# Designing a minibinder against a helix-turn-helix regulator

The target is a helix-turn-helix transcriptional regulator from Actinomycetes, or possibly one domain of it. The binding site combines several of its helices and loops, with charged, polar and nonpolar side chains lying close together.

Target sequence: MEALATEWRIRTRNRSAAGVRELLGLLSDQGFAWRDLARMIGVSVPAIQKWRRGEKASGENRLKLAGLVAAIDLIAAQFQIQDIESWFEMPLLDGAPVTPIDLWSDNQAFLVLEFASGHLDPETALGRFDPTWRETYDSQFATVRGQDGYLSIRPKGQQ

Starting design, a helical minibinder of 93 residues: MLEELIKKMEELKKKIKEILKAGEIVNVDEVSDILVEVDLTLKKFKKLLKNDKDNKIGQAAYDQLKILKGALKVFMWEHWEIFKEKRKEADKK

Modelled complex:
């Protein structure tokens, strides 16, 4: 755990030498959609597009991009995950639509790395992210009604 | 401030309900943009509520938007194969 955090910080520092346009290029080459990157960095889609055209990002946002690229480098180097972008889109656990992108987007980047390491089981990871996840996906959305294909949102009480 | 966030939440609520009612993914870019806006709006609500713990109106709006996000995420996951395919085509633009 401490070794993983240290490795990520070192790789982030190394990647932070690159400009935002270069960092976005690396992420796009991995297959990340611009809208997913906007979520993970916490900016608007127009902001991503401006950086793609050559506008400079704040130091904070460039560092966030460097950290994401560094995390991908770390995962590729140490955890033998082949299609990392696709991995970022896969739910941690069947039945709950929570993905590594969702974790990252909610400031849980280290949780993503712990889960990628294989030392953290999916239910423990999801419980750390959202302690109420069982209630959220069991009672509110009624996903088993999918014969007509779709949820209805219930504003008041359960049927 | 709060008024603006509530207006944004109501706008997103309407868009999400229309997507869920349609029952299919018609515009991948629109769905993806809505999710980005939802996340940004939730972050702004969190910041406001951190400094105003007794703001029941803001808390209710925040809670409603979280529920709407959950419903949208379930919908996207139920249509994941189609969503992934259409998103890759849209990103080539």
């Amino acid at each position: 755990m401490e070794a993983l955090a240290t490795e990520w910080r070192i790789r982030t520092r190394n990647r932070s030498a690159a400009g935002v346009r270069e960092l976005l290029g690396l992420l796009s080459d991995q297959g990340f959609a611009w809208r997913d990157l906007a979520r993970m960095i916490g900016v608007s889609v127009p902001a991503i597009q401006k950086w793609r055209r050559g506008e400079k990002a704040s130091g904070e946002n460039r560092l966030k991009l460097a950290g994401l690229v560094a995390a991908i480098d770390l995962i590729a180097a140490q955890f033998q995950i082949q299609d990392i972008e696709s991995w970022f889109e896969m739910p941690l656990l069947d039945g709950a639509p929570v993905t590594p992108i969702d974790l990252w987007s909610d400031n849980q980047a280290f949780l993503v790395l712990e889960f990628a390491s294989g030392h953290l089981d999916p239910e423990t990871a999801l419980g750390r992210f959202d302690p109420t996840w069982r209630e959220t996906y069991d009672s509110q959305f009624a996903t088993v009604r999918g014969q007509d294909g779709y949820l209805s949102i219930r504003p008041k009480g359960q049927q | 401030m709060l008024e603006e966030l509530i207006k944004k939440m109501e706008e997103l609520k309407k868009k999400i309900k229309e997507i869920l009612k349609a029952g299919e993914i018609v515009n991948v870019d629109e769905v993806s943009d809505i999710l980005v806006e939802v996340d940004l709006t939730l972050k702004k609500f969190k910041k406001l509520l951190k400094n105003d713990k007794d703001n029941k109106i803001g808390q209710a709006a925040y809670d409603q938007l979280k529920i709407l996000k959950g419903a949208l995420k379930v919908f996207m996951w139920e249509h994941w194969e189609i969503f992934k395919e259409k998103r890759k085509e849209a990103d080539k633009k």

The binder's second helix lies along the target's Arg35 to Val45, while its third reaches Pro91, Pro97 and Asp102. All structures are predicted, and every outcome comes from comparing modelled interfaces, with nothing measured. Each variant is judged against the working design, the best one up to that point.

## A71I

What happens when Ala71, in the binder's third helix, becomes isoleucine?

A71I is computed to be neutral, and the starting sequence remains the working design. Ala71 rests against the target's Phe141. Isoleucine might seem a good partner for an aromatic ring, but the binder repositions and Ile71 finds no lasting contact. The alanine's contact appears dispensable.

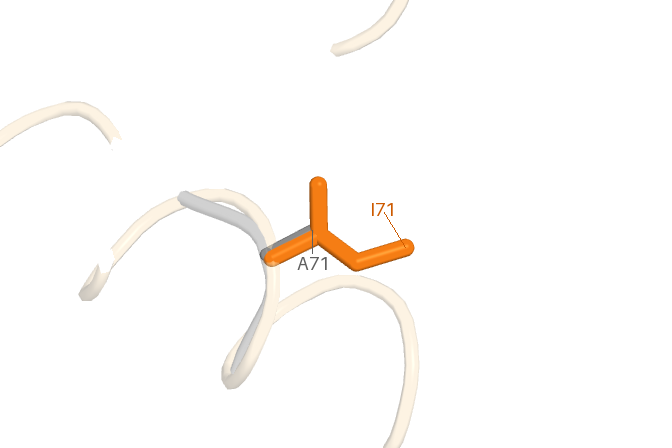
A71I with the old binder overlaid on the new pose, old side chain gray and new orange; target residues, blue in these close-ups, are too distant to appear here. Here and below, any dashes link polar atoms that lie close in one sampled model; some don't hold up in repeat predictions, and the text doesn't count them.

## D63E and G70A

How does the third helix respond to D63E together with G70A?

The pair is computed to be favorable, and both substitutions enter the working design. Position 63 has no regular partner as either acid. Gly70 has none either, but Ala70 sets its methyl group against the target's Tyr137. Alanine also suits a helix better than glycine does, making G70A the likelier contributor, though this variant cannot separate the two.

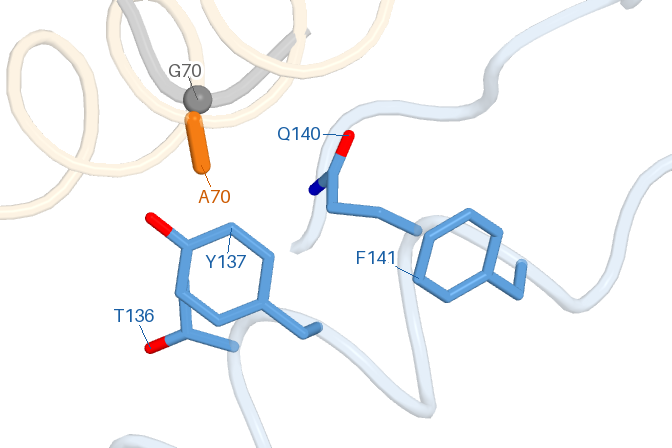
G70A with the target's Thr136, Tyr137, Gln140 and Phe141.

## V74Q and H79L

What comes of combining V74Q and H79L in the same helix?

This variant is computed to be unfavorable and is set aside. The binder's Val74 nestles against the target's Pro97, Tyr137 and Phe141, whereas Gln74 only grazes the first two. Position 79 makes no consistent contact before or after. A polar amide is probably a poor substitute for valine among these rings, although H79L may share responsibility.

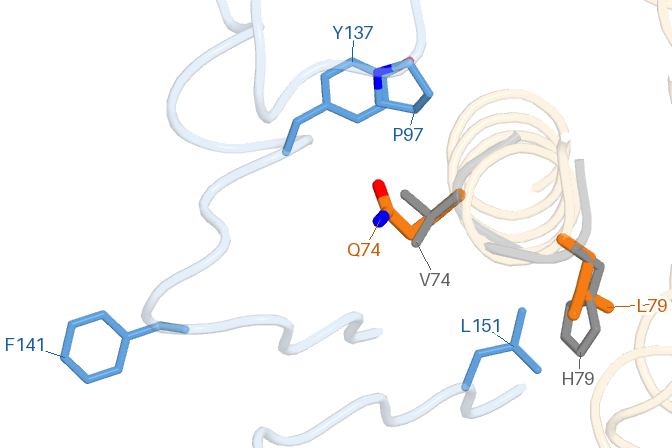
V74Q and H79L with the target's Pro97, Tyr137, Phe141 and Leu151.

## K73Q and D91E

Where do K73Q and D91E, both in the third helix, leave the design?

Together they are computed to be strongly unfavorable, and neither is kept. The binder's Lys73 lies against the target's Pro97 and forms a salt bridge with Asp102. Its Asp91 touches Ala33 and Trp34, hydrogen-bonds to the Trp34 backbone and pairs with Arg35. The variant cannot be placed reliably, so its contacts are unknown. Removing the lysine's charge or lengthening the acid could each disturb an anchor.

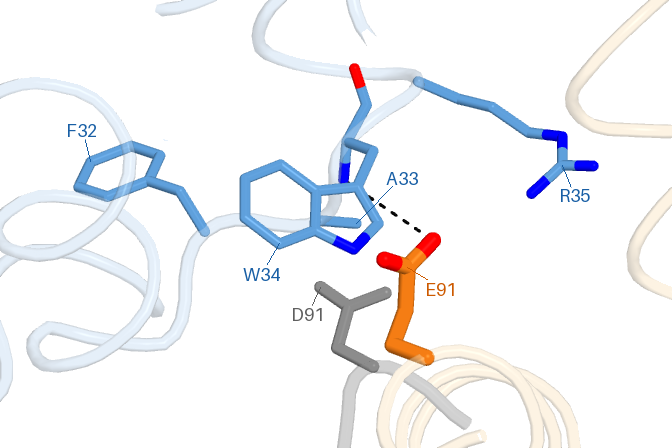
D91E with the target's Phe32, Ala33, Trp34 and Arg35.

## D39W and A71D

What if D39W in the second helix accompanies A71D in the third?

The computed effect is very unfavorable, and the working design stands. The binder's Asp39 forms a salt bridge with the target's Arg39, while Ala71 now has no stable partner. No trustworthy arrangement emerges for the variant. Replacing a small, paired acid with a bulky neutral ring is a plausible cause, but the new charge at 71 cannot be excluded.

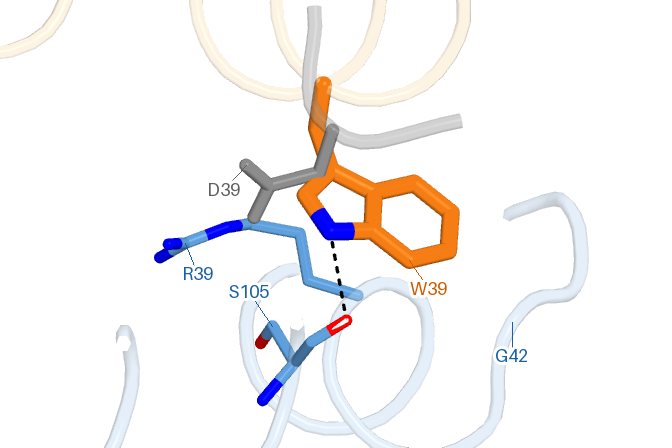
D39W with the target's Arg39, Gly42 and Ser105.

## K43R

Does it matter whether position 43, in the second helix, is lysine or arginine?

K43R is computed to be strongly favorable and joins the working design. The binder's Lys43 only brushes the target's Gly42 and Ser105. Arg43 settles against both and hydrogen-bonds to the backbone of the target's Arg39, Met40 and Ser105, despite the like charge of Lys64 nearby. The binder's Asp39 also gains close contact with Arg39, and its Lys46 gains a hydrogen bond to the Asp106 backbone.

Since the charge is unchanged, the benefit probably comes from geometry: arginine's broad guanidinium group can donate hydrogen bonds to backbone oxygens in separate stretches of the target at once.

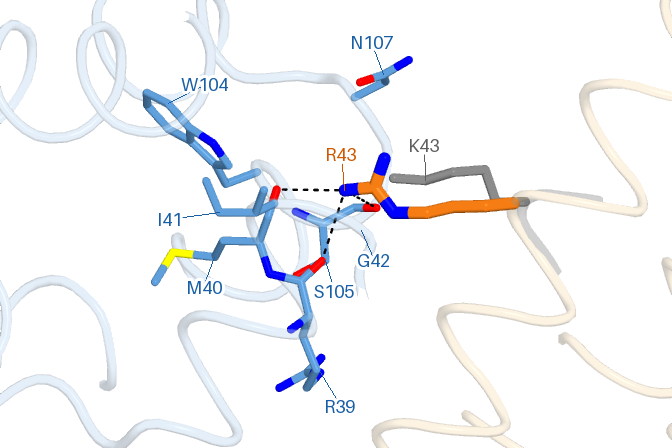
K43R with the target's Arg39 to Gly42, Trp104, Ser105 and Asn107.

## A22Y and A71Q

What follows from A22Y in the first helix and A71Q in the third?

These substitutions are computed to be neutral overall and are not adopted. Position 22 does not engage the target as alanine or tyrosine. Ala71 skims the target's Gln140, while the longer Gln71 reaches Phe141. As with A71I, making or losing contact with that ring seems to count for little.

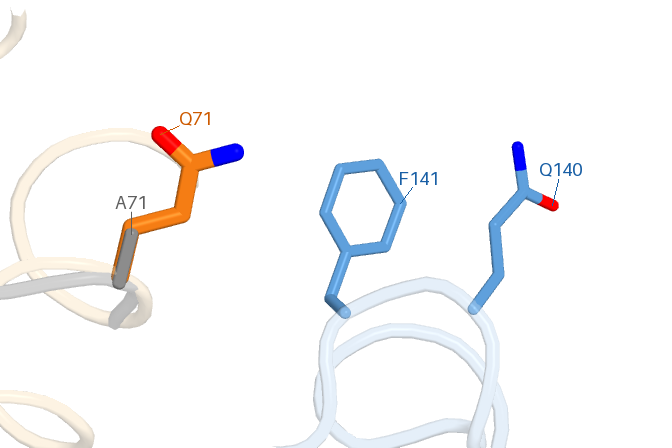
A71Q with the target's Gln140 and Phe141.

## K69E

What does reversing a third-helix charge with K69E do?

The reversal is computed to be highly unfavorable, so the lysine stays. The binder's Lys69 sits near the target's Arg39, an apparent repulsion, yet Glu69 makes only glancing contact with that arginine. The binder moves: its Leu40 picks up Ser44, but Lys46 loses its bond to the Asp106 backbone and Lys73 leaves Pro97. The target's acidic Asp102 is also in the vicinity and may resist a glutamate. One like-charge pair is a poor guide to the whole neighborhood.

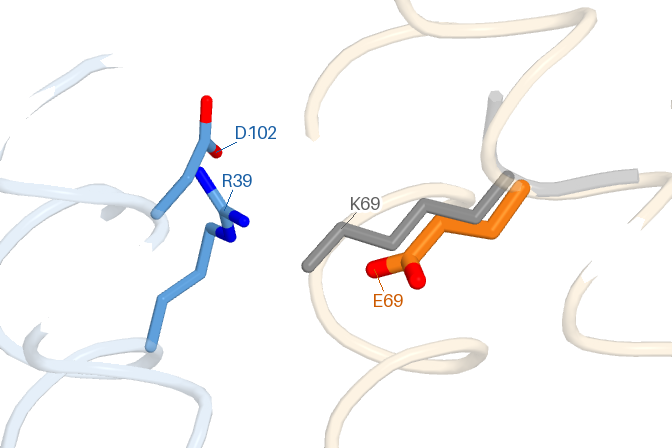
K69E with the target's Arg39 and Asp102.

## A70G

What happens when A70G restores the original glycine?

Going back is computed to be unfavorable, and Ala70 is retained. Without the methyl group, the binder's snug contact with the target's Tyr137 fades to a light touch. Because Glu63 remains, this variant isolates position 70 and shows that alanine helps in its own right, presumably through packing, helix stability or both.

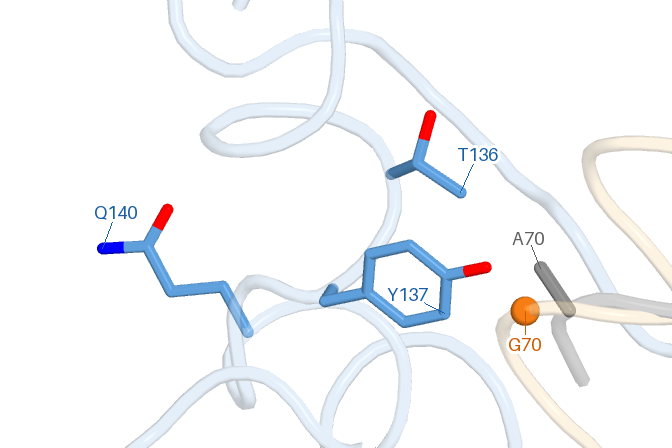
A70G with the target's Thr136, Tyr137 and Gln140.

## K73N and W77Y

How do K73N and W77Y fare in the third helix?

The combination is computed to be unfavorable and is dropped. The binder's Asn73 hydrogen-bonds to the target's Asp102 and Tyr137, but gives up the lysine's salt bridge, its packing and its bond to the Pro97 backbone. Tyr77 keeps the tryptophan's contacts with Pro91 and Pro97 and adds a hydrogen bond to Asp94. The binder sits differently, and the new polar contacts apparently fail to repay what is lost.

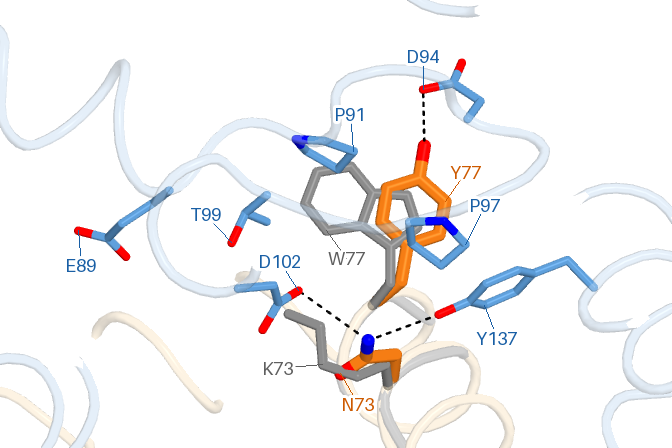
K73N and W77Y with target residues including Pro91, Asp94, Pro97, Asp102 and Tyr137.

## L35K and E78K

What is the effect of lysines in both helices, through L35K and E78K?

A large unfavorable effect is computed, and neither goes forward. The binder's Leu35 leans on the target's Arg39, and Glu78 lies at the fringe of Ile153 and Arg154. The variant yields no dependable complex. Each substitution puts positive charge where a target arginine is near, so repulsion is a reasonable guess, along with loss of the leucine's packing.

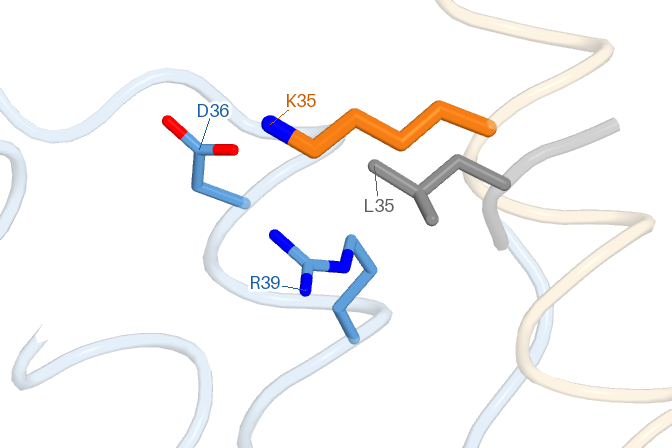
L35K with the target's Asp36 and Arg39.

## D33Q and K84H

How does D33Q in the second helix play out alongside K84H in the third?

This pairing is computed to be unfavorable, leaving the working design as it is. The binder's Asp33 has a salt bridge to the target's Arg35, while Gln33 merely grazes Arg35 and Val45. His84 gains a hydrogen bond to the target's Glu89 that Lys84 lacks. Meanwhile, the binder's Asp29 loses its packing against Arg35, and Trp80 against Glu89. The weakened hold on Arg35 may outweigh the new bond.

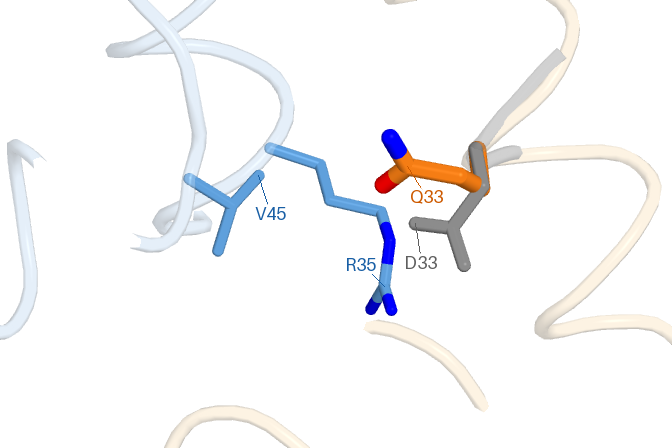
D33Q with the target's Arg35 and Val45.

## R43P

What does proline do at position 43 of the second helix?

R43P is computed to be unfavorable, and arginine stays. Pro43 keeps none of the arginine's contacts with the target's Arg39, Met40, Gly42 and Ser105, and the binder's Lys46 loses its bond to the Asp106 backbone. Proline cannot donate hydrogen bonds and tends to bend helices, either of which could explain the result.

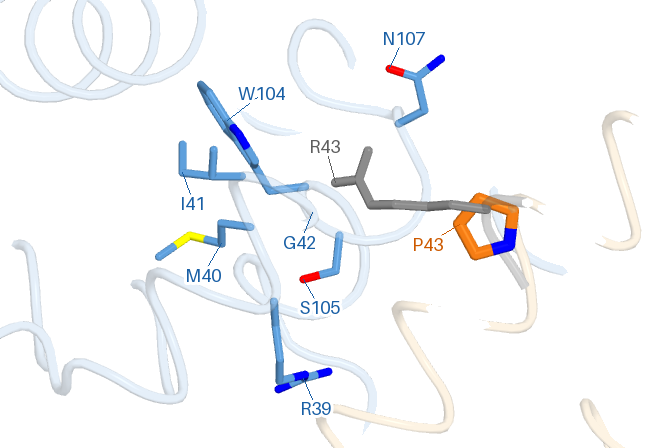
R43P with the target's Arg39 to Gly42, Trp104, Ser105 and Asn107.

## H79N

What changes when the third helix carries H79N?

The substitution is computed to make little difference and is not taken up. Neither His79 nor Asn79 holds a persistent contact with the target, which suggests that the interface depends little on this histidine.

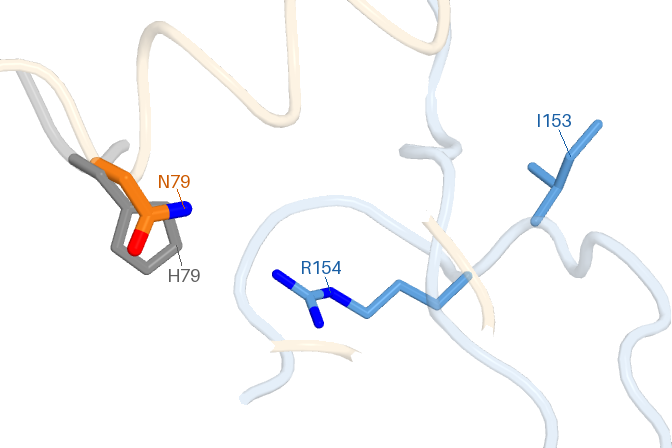
H79N with the target's Ile153 and Arg154.

## D39E

How does D39E, which lengthens a second-helix acid by one carbon, turn out?

It is computed to be strongly unfavorable, so aspartate is kept. The binder's Glu39 still contacts the target's Arg39 and forms the salt bridge, but it also approaches the negative Asp102. The binder's Arg43 loses its bond to the Met40 backbone, and Lys46 its bond to the Asp106 backbone. The extra length seems to introduce repulsion and unsettle neighboring hydrogen bonds.

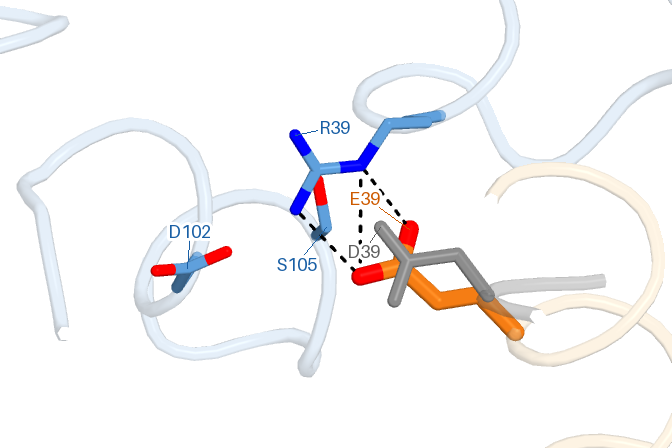
D39E with the target's Arg39, Asp102 and Ser105.

## K73Q and H79L

What results when K73Q and H79L meet in the third helix?

The outcome is computed to be very unfavorable, and both are discarded. The binder's Gln73 hydrogen-bonds to the target's Asp102 but loses the salt bridge and the hold on Pro97. Leu79 gains contact with Ile153. The binder shifts, and its Asp29, Leu35 and Trp80 lose their packing against Arg35, Arg39 and Glu89, respectively. Every variant lacking Lys73 fares worse, which points to the lysine, though it is never replaced alone.

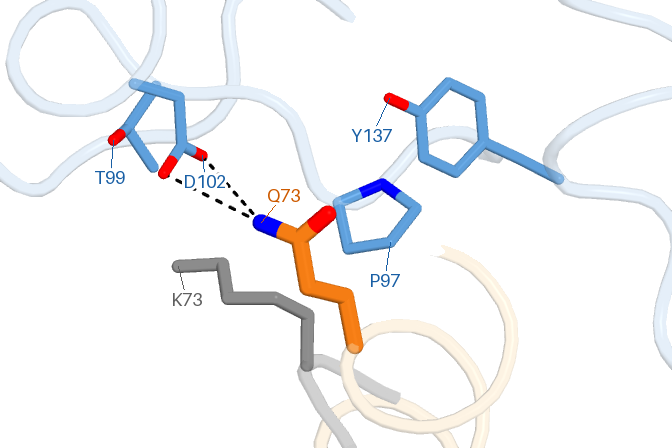
K73Q with the target's Pro97, Thr99, Asp102 and Tyr137.

## What this target wants from a binder

The best design overall carries K43R, D63E and G70A. Its interface is confidently predicted, and its computed outcome is far more favorable than that of the start.

Final design: MLEELIKKMEELKKKIKEILKAGEIVNVDEVSDILVEVDLTLRKFKKLLKNDKDNKIGQAAYEQLKILKAALKVFMWEHWEIFKEKRKEADKK

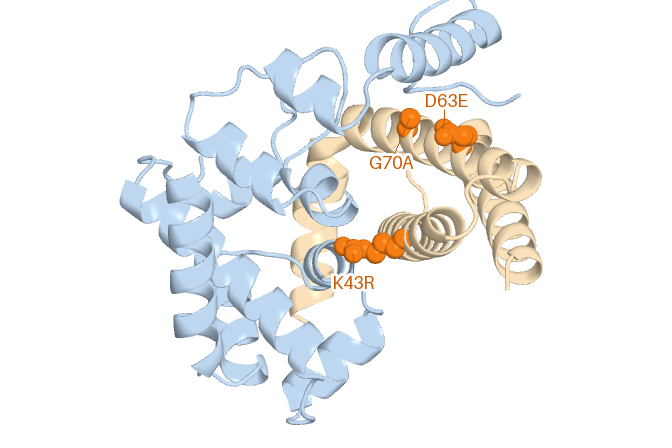
The final complex, with the target pale blue, the binder pale orange and the side chains that differ from the start as orange spheres.

In the binder's second helix, the predictions favor arginine at 43 to bond with the target's backbone, and the short acid Asp39 to pair with the target's Arg39. In the third, they favor lysine over glutamate at 69 and alanine over glycine at 70, against Tyr137. Single substitutions support each of these choices.

Paired substitutions suggest, less firmly, keeping the binder's Lys73 for Asp102 and Pro97, Asp33 and Asp91 for Arg35, and nonpolar Leu35, Val74 and Trp77 for packing against Arg39, Tyr137 and the prolines. The binder's Asp29, Val36, Leu40, Lys46, Trp80 and Arg87 also line the interface but are untested. Positions 71 and 79 tolerate some changes without gain, and Glu63 has no demonstrated role.

The predictions argue against acids that approach the target's Asp102, proline at 43, and trading salt bridges or close packing for neutral hydrogen bonds. On this surface, side-chain length and shape appear to matter even when the charge stays the same.